# Fitting a nanobody to a polyketide cyclase family protein

The surface this nanobody covers is built mostly from beta strands, with hydrophobic, polar and basic side chains lying close together. It belongs to a Pseudomonadota protein of the polyketide cyclase / dehydrase and lipid transport family.

Target sequence: MTQRRITLIMPASAAEAFEAFHNHDIRRQWDTLLSAAGVEGGGNHPYIGAITFNQGRGWKRHFALRTRFVNYLPPKVAAAVLVEPAGWFHWWAASMRHRDLGNQTSELIYTFNVQLRPRWLGWLLDPLVQRIFEYETRQRFAAMAGYLRDRNDTQAS

Starting nanobody: QVQLVESGGGLVQPGGSLRLSCAASGRMDDEDAMNWVRQPPGKGLEWVSGINLDGGVKTYADSVEGRFTIIRDNDKKMVYLQMTSLKTEDTAVYYCARTDVEEDVLKYEGQGTQVTVSS

Computed backbone of the complex, before any changes:
Amino acid sequence: MTQRRITLIMPASAAEAFEAFHNHDIRRQWDTLLSAAGVEGGGNHPYIGAITFNQGRGWKRHFALRTRFVNYLPPKVAAAVLVEPAGWFHWWAASMRHRDLGNQTSELIYTFNVQLRPRWLGWLLDPLVQRIFEYETRQRFAAMAGYLRDRNDTQAS
Amino acid sequence: QVQLVESGGGLVQPGGSLRLSCAASGRMDDEDAMNWVRQPPGKGLEWVSGINLDGGVKTYADSVEGRFTIIRDNDKKMVYLQMTSLKTEDTAVYYCARTDVEEDVLKYEGQGTQVTVSS
Repeated sequence: MTQRRITLIMPASAAEAFEAFHNHDIRRQWDTLLSAAGVEGGGNHPYIGAITFNQGRGWKRHFALRTRFVNYLPPKVAAAVLVEPAGWFHWWAASMRHRDLGNQTSELIYTFNVQLRPRWLGWLLDPLVQRIFEYETRQRFAAMAGYLRDRNDTQAS
Repeated sequence: QVQLVESGGGLVQPGGSLRLSCAASGRMDDEDAMNWVRQPPGKGLEWVSGINLDGGVKTYADSVEGRFTIIRDNDKKMVYLQMTSLKTEDTAVYYCARTDVEEDVLKYEGQGTQVTVSS
């Protein structure tokens, strides 16, 4: 299956960008594509072994995914996999890496793989679904970048 | 390049025990968590267990907790899965996997090792 990779420059340090994505209190402020997100059992941050959920908005609210973190090394790396096949998803996995570039900027590298079920349908539609997911994820990261830029402007005093 | 070679599978009766081994060739880098995933016959991949770099954090799927133990030996570049109290539901091909080293989220490149639990 084709893996997709998104590389972006964030207007914040690696630690700030990592926190903005993985702290649920912050993520809800900028991530307009979610209706719900959290760590099962409570808490604001994932950890290795934690199960997190992400539920979309509108018609996408029926596509909540439960994922388990298989790597979590703030502020450098987070990686998660689908806990069990859910709805049309046979497999989903993603990682997020951050590298400081200096001057309150950082590089974000997001890598993901999505496979649909049944596999004959996935063979046909996986590439399209992966392109749709990439587009939405780029929009999500653009929103995060806007949030980080606005926050850093108000804190620069 | 990192290659992962799984071994130790076999045929066992329910309630039996097996120890799976994963040998890594090449460098196991300091940011890599190691994992076991499995694929039951005719089903999709399922995450089984994970262990962080220093072995201080071990995680298990609910279905195997209390029965399986993951062990990591960085000096030997080995990861093990000690399986006890095996059930027929544990029948699968087991793969060793590492997180996000070369643009793959979970990279498993071995053939896997077959575990068959049947009476």

All structures and outcomes here are computed: a model's assessment of the interface settles each result, and nothing is measured in an assay. Each trial mutates the template, meaning the best binder so far, and is compared with it. Numbering is sequential along each chain, and CDR1 to CDR3 are the nanobody's variable loops.

## 1. What do A33->Y and D100->E do together?

Predicted affinity is lower. The mutations add an aromatic ring to CDR1 and lengthen an acidic side chain in CDR3. Neither the starting design nor this variant is placed reliably on the target, so contacts cannot explain the loss.

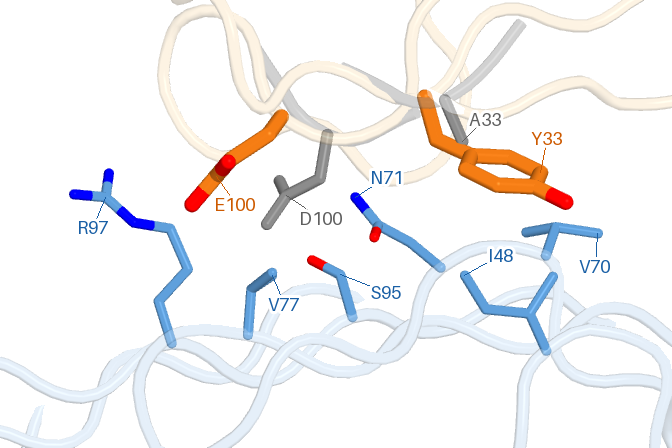
A33->Y and D100->E near target I48, N71 and R97, with old side chains gray, new ones orange and target residues blue. Throughout, dashed lines are the polar contacts of just the one model drawn; the text follows the consensus of the predictions, so the two can differ.

## 2. How does A33->L fare with T59->H?

The calculation disfavors the pair. Leucine enlarges the CDR1 alanine, and histidine puts a ring just past CDR2. The binding geometry remains uncertain, and neither mutation can be blamed individually.

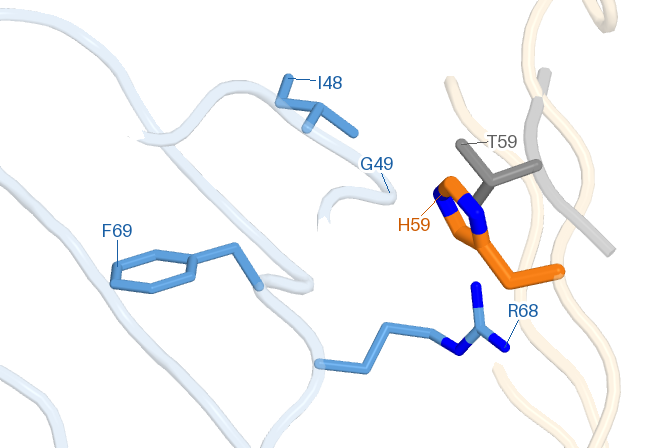
T59->H beside target I48, G49 and R68.

## 3. What happens with T59->D?

The modelled interaction gets weaker. Aspartate trades threonine's methyl and hydroxyl groups for a negative charge, but there is no dependable structure to show why that matters.

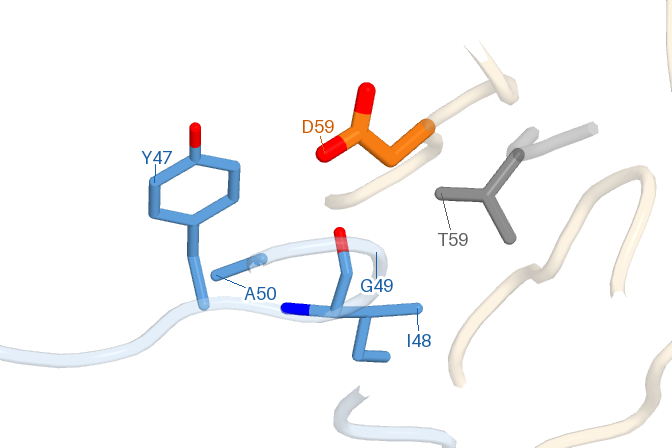
T59->D beside target Y47, I48 and G49.

## 4. What follows from N35->W and D100->Y?

Together they are predicted to destabilize the complex. Large aromatics replace small polar residues at the end of CDR1 and within CDR3. The binder's placement stays unresolved, as does the cause.

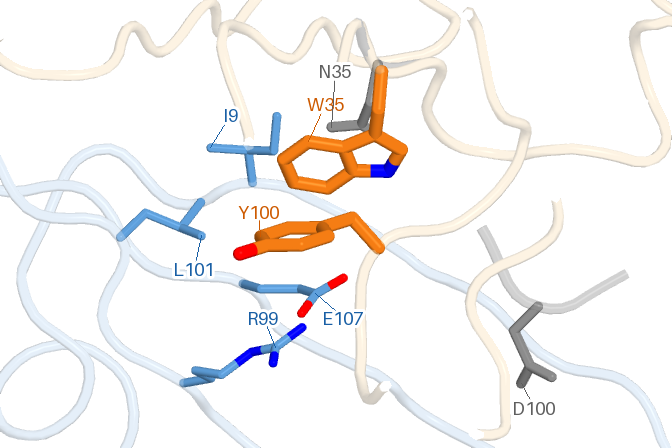
N35->W and D100->Y near target I9, R99 and L101, with the old binder laid onto the new pose.

## 5. How about N35->R with V105->I?

Predicted affinity falls. Position 35 gains a long, positive side chain, while position 105 in CDR3 stays branched and grows slightly. No trustworthy contacts are available to interpret.

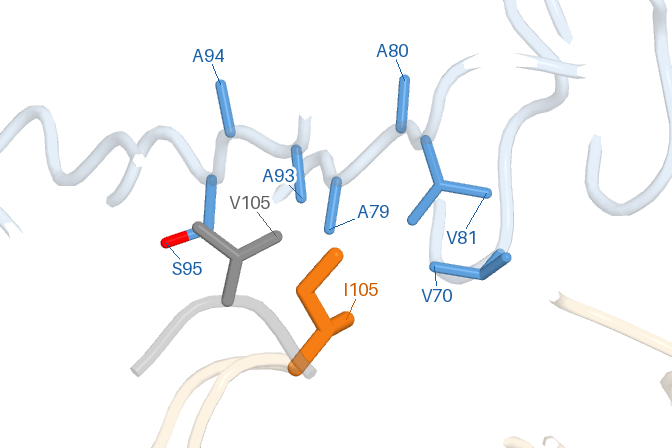
V105->I near target A79, V81 and A93.

## 6. What does E103->Y change?

The predicted binding is about the same, so the template stays. The CDR3 glutamate has no reliably defined partners, and the tyrosine only grazes target R5 and T111, perhaps too lightly for its ring to contribute.

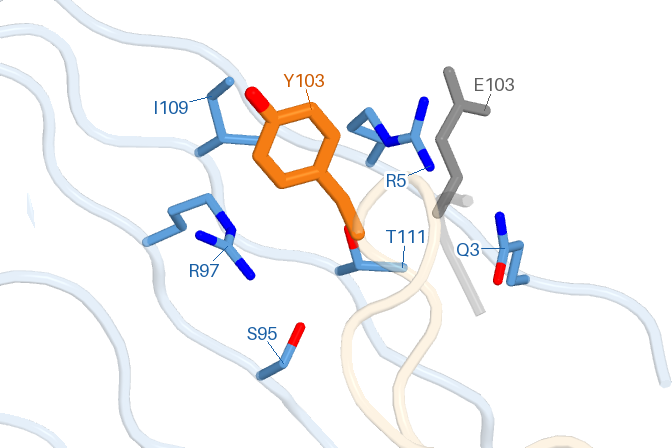
E103->Y near target Q3, R5 and T111.

## 7. How do T99->V and E103->D compare with the template?

The calculation has no clear preference, and the starting design remains the template. Within CDR3, a hydroxyl becomes a methyl and an acid shortens, yet the binder still lacks a convincing position.

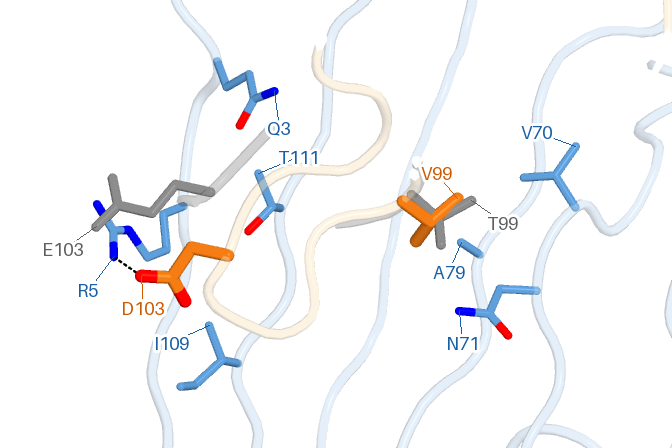
T99->V and E103->D near target R5, V70 and N71.

## 8. What is the effect of V105->P?

Predicted affinity is far higher, and this variant becomes the template. Where the valine design has no settled placement, P105 now rests against target A93. Proline restricts the backbone, so it may hold CDR3 in a shape that suits the strands while offering them a compact, nonpolar ring.

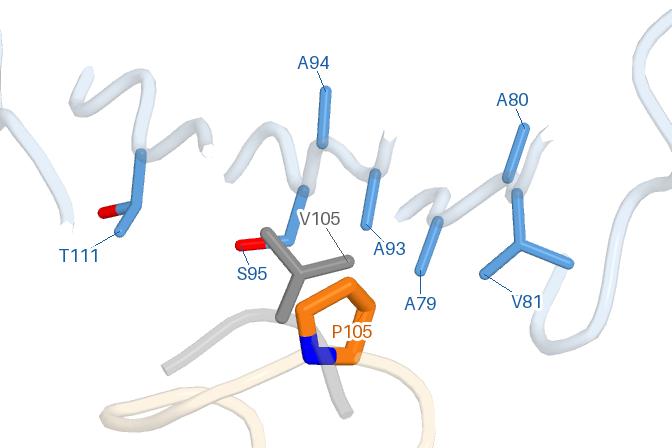
V105->P near target A93, A94 and S95.

## 9. What comes of E31->D with P105->V?

The modelled interaction gets much weaker. In the template, E31 in CDR1 lies against target L73 and K76, forms a salt bridge with K76 and makes a backbone hydrogen bond to target N71. The variant loses its defined placement, including the proline's contact with target A93. Undoing the proline is the likely cause, although two things change here.

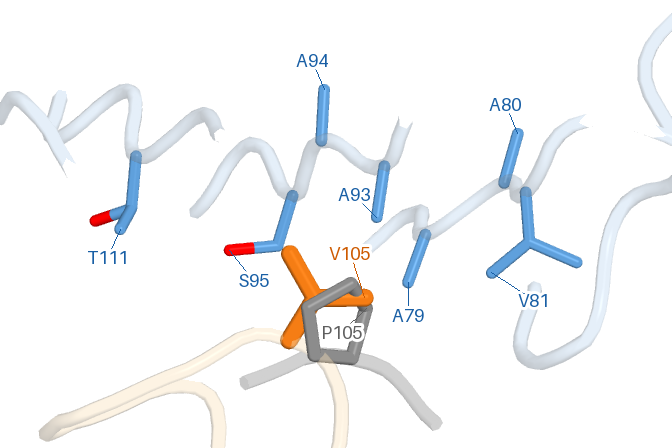
P105->V near target V81, A93 and S95.

## 10. What does E31->D do alone?

Predicted affinity hardly moves, and the template is unchanged. The shorter acid keeps the backbone bond to target N71 and the salt bridge to K76, but gives up the packing against L73 and K76. That packing seems dispensable, which points to proline removal as the problem in trial 9.

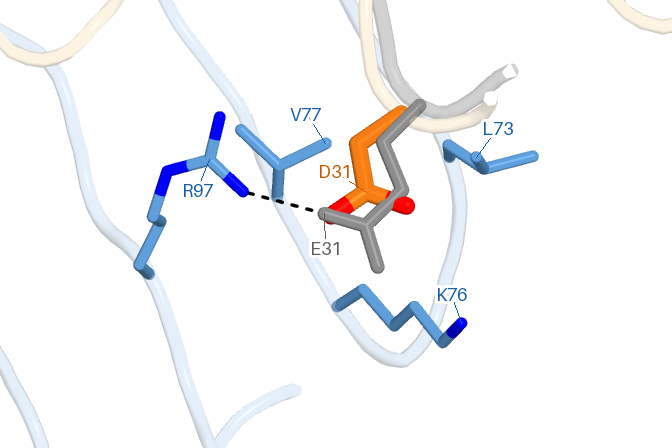
E31->D near target L73, K76 and V77.

## 11. What if E31->D accompanies D104->G?

The calculation strongly favors this pair, and both mutations join P105 in the template. The binder shifts: D31 keeps its bond to target N71, but its salt bridge now goes to target R97. In CDR3, D104 only brushes target Q3, while G104 lightly touches Q3, T111 and N113.

In the framework, binder L45 gains backbone hydrogen bonds to target H90 and Q115 and settles against W91. Binder N35 leaves target V70, and binder W47 leaves target G49. Since E31->D alone is neutral, glycine appears to make the difference, possibly in cooperation with D31. Its backbone freedom next to proline may let the nanobody reseat itself.

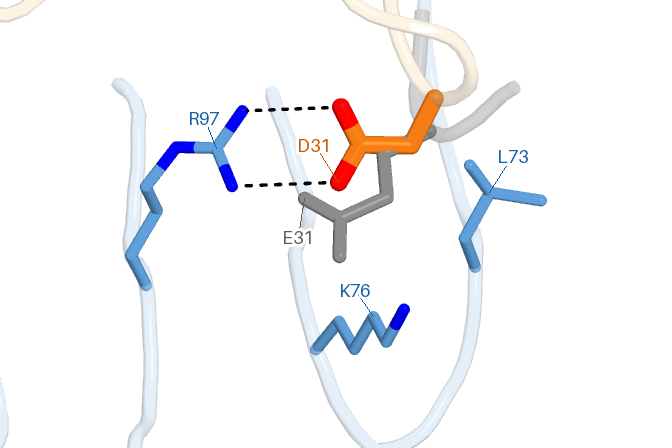
E31->D near target L73, K76 and R97.

## 12. How do D32->E and V101->S fare?

The modelled interaction is about as strong, and neither is kept. Binder D32 only skims target N71, and E32 has no lasting partner, nor does either residue at 101. Binder L106 gains contact with target A93 while binder E102 loses its salt bridge to target R5, changes that may offset each other.

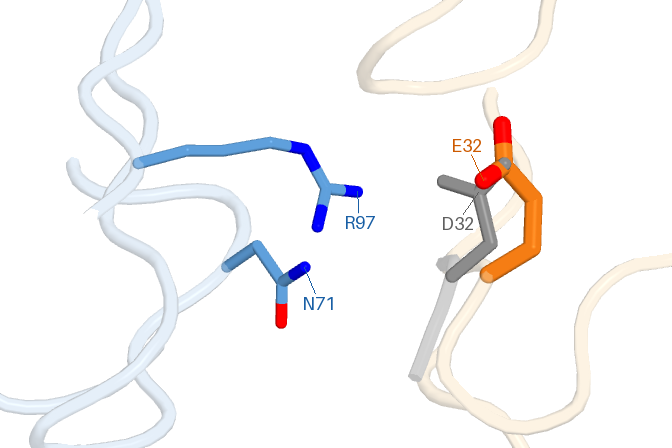
D32->E near target N71 and R97.

## 13. What happens with A33->D?

It is predicted to destabilize the complex greatly. The alanine's methyl group fits against target N71, whereas with aspartate the binder can no longer be placed reliably. A snug site may have trouble accepting a larger, charged group that prefers water.

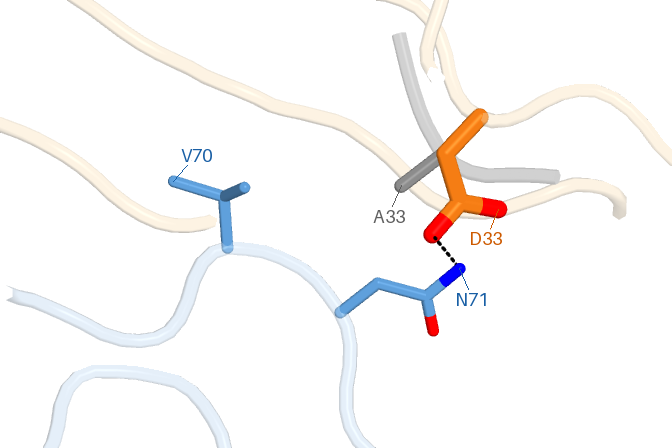
A33->D beside target V70 and N71.

## 14. How does P105->L compare?

Predicted affinity is far lower. Proline nestles among target A93, A94, S95, T111 and F112, with a backbone hydrogen bond to N113. Leucine retains only A93, A94 and T111. The bond from binder L45 to target Q115 and the bridge from binder E102 to target R5 also disappear. Both valine and leucine are hydrophobic, so proline's advantage probably lies in its shape and rigidity.

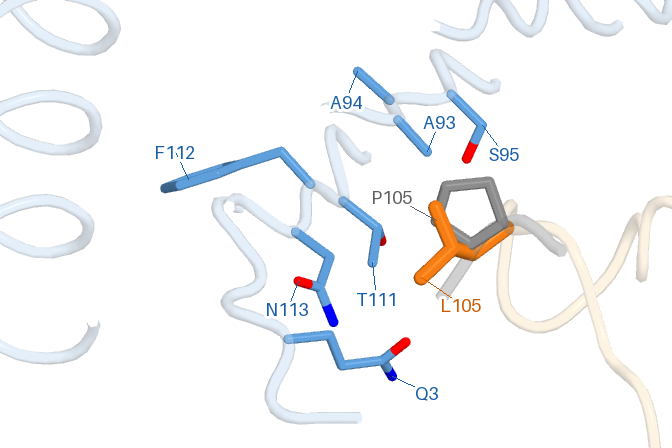
P105->L among target A93, T111, F112 and N113.

## 15. What does D29->S do?

The calculation is essentially indifferent, so the template stands. Either side chain at this CDR1 position makes only glancing contact with target R97, suggesting that the charge matters little here. Meanwhile, binder D31 picks up target V77, and binder T99 exchanges target V70 for A79.

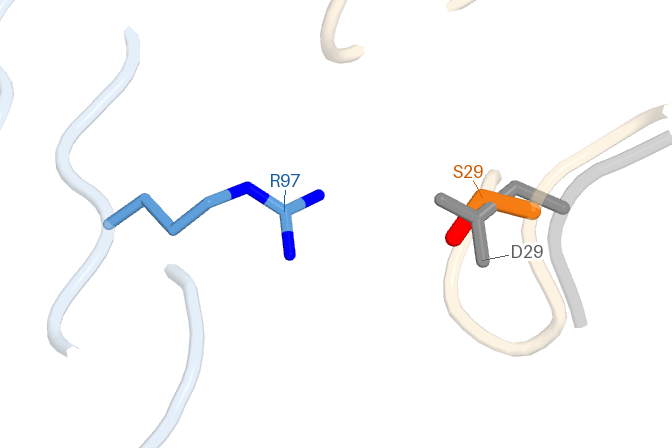
D29->S near target R97.

## 16. What results from D32->N with T59->S?

The modelled interaction weakens sharply. Position 32 loses its charge but stays marginally in touch with target N71. Binder T59 leans on target I48, while serine, lacking the methyl, merely grazes I48, G49 and R68.

Binder T99 gains a hydrogen bond to target N71, but those from binder L45 to target H90 and Q115, and from binder D100 to target S95, are lost. Looser packing at 59 is a plausible cause, though the mutations are not tested separately.

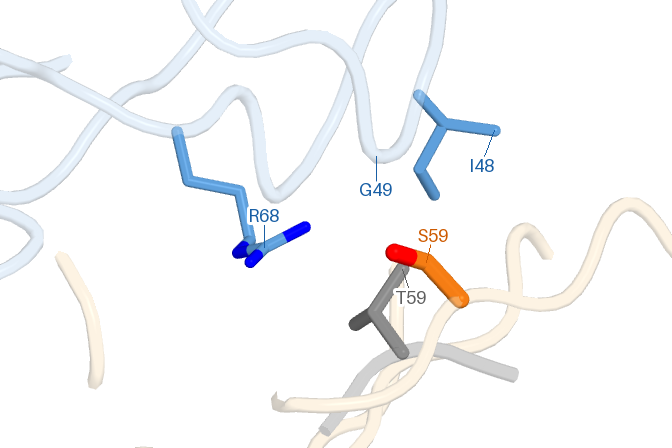
T59->S beside target I48, G49 and R68.

## 17. What is the effect of T99->V by itself?

It is disfavored by the calculation. Threonine sits against target V70 and N71, whereas valine meets A79. Binder V101 gains packing with target R97 and I109, but binder D100 loses its contact with target V77, its hydrogen bond to S95 and its salt bridge to R97. Even a swap of similar size can apparently rearrange a loop at a neighbor's expense.

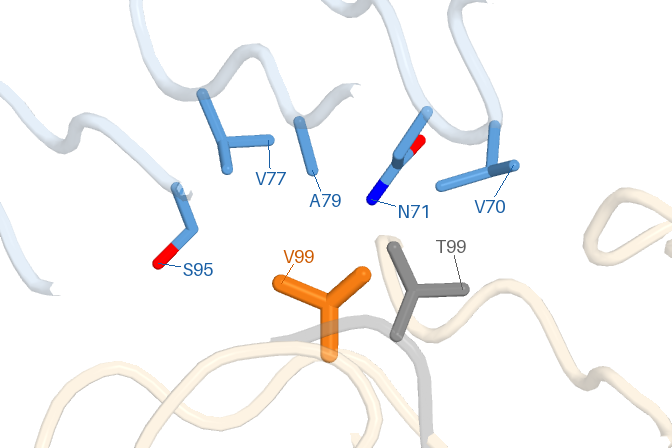
T99->V near target V70, N71 and A79.

## 18. How does E102->W fare?

Predicted affinity drops steeply. The CDR3 glutamate lies along target R5 and pairs with its positive charge. Tryptophan still touches R5, adds a backbone hydrogen bond to it and reaches target I109, but cannot form the salt bridge. Binder P105 also loses contact with target S95. The added bulk seems a poor substitute for charge pairing.

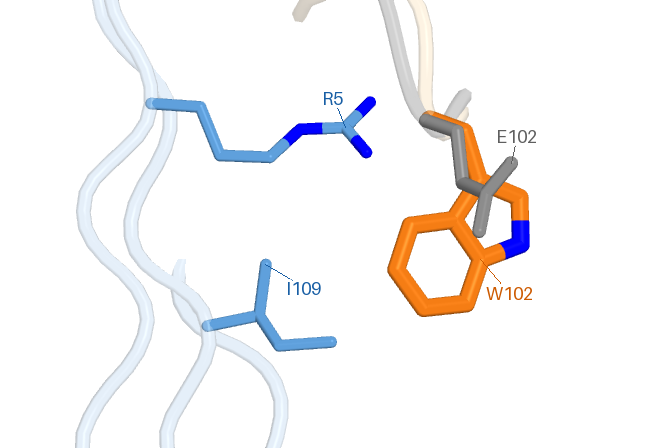
E102->W beside target R5 and I109.

## What this target wants from a binder

The best design comes from trial 11 and carries E31->D, D104->G and V105->P. Its predicted affinity is far higher than that of the start, although the modelled interface is only moderately certain.

Final nanobody: QVQLVESGGGLVQPGGSLRLSCAASGRMDDDDAMNWVRQPPGKGLEWVSGINLDGGVKTYADSVEGRFTIIRDNDKKMVYLQMTSLKTEDTAVYYCARTDVEEGPLKYEGQGTQVTVSS

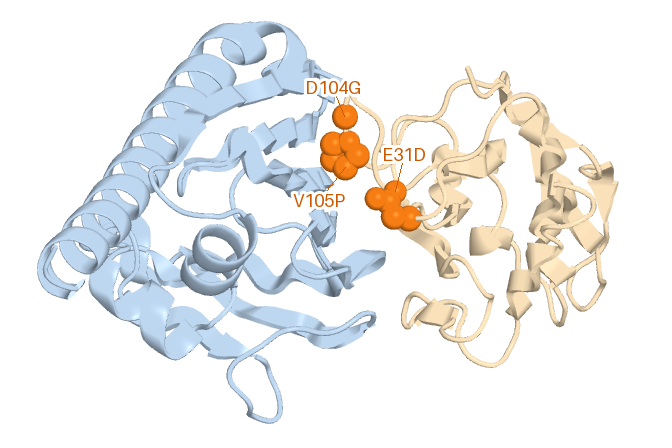
The final complex, with the target pale blue, the binder pale orange and side chains that differ from the start as orange spheres.

The predictions favor glycine at binder position 104 followed by proline at 105, whose ring lies on the target strands around A93 and T111. They also favor acids that meet basic target residues: binder D31 and D100 with R97, and binder E102 with R5. Compact side chains suit the nearby surface, with binder A33 against target N71, binder T99 against V70 and N71, and binder T59 against I48.

In the model, the binder's hydrophobic L45, W47 and L106 gather around target W91, binder V57 meets target I48, and binder D62 pairs with target R68, though no trial mutates these positions.

The calculations argue against replacing the binder's P105, putting an acid at 33, exchanging E102 for a bulky aromatic or removing the hydroxyl at 99 from this design. Serine is tolerated at 29, at the edge of the interface, but brings no predicted gain.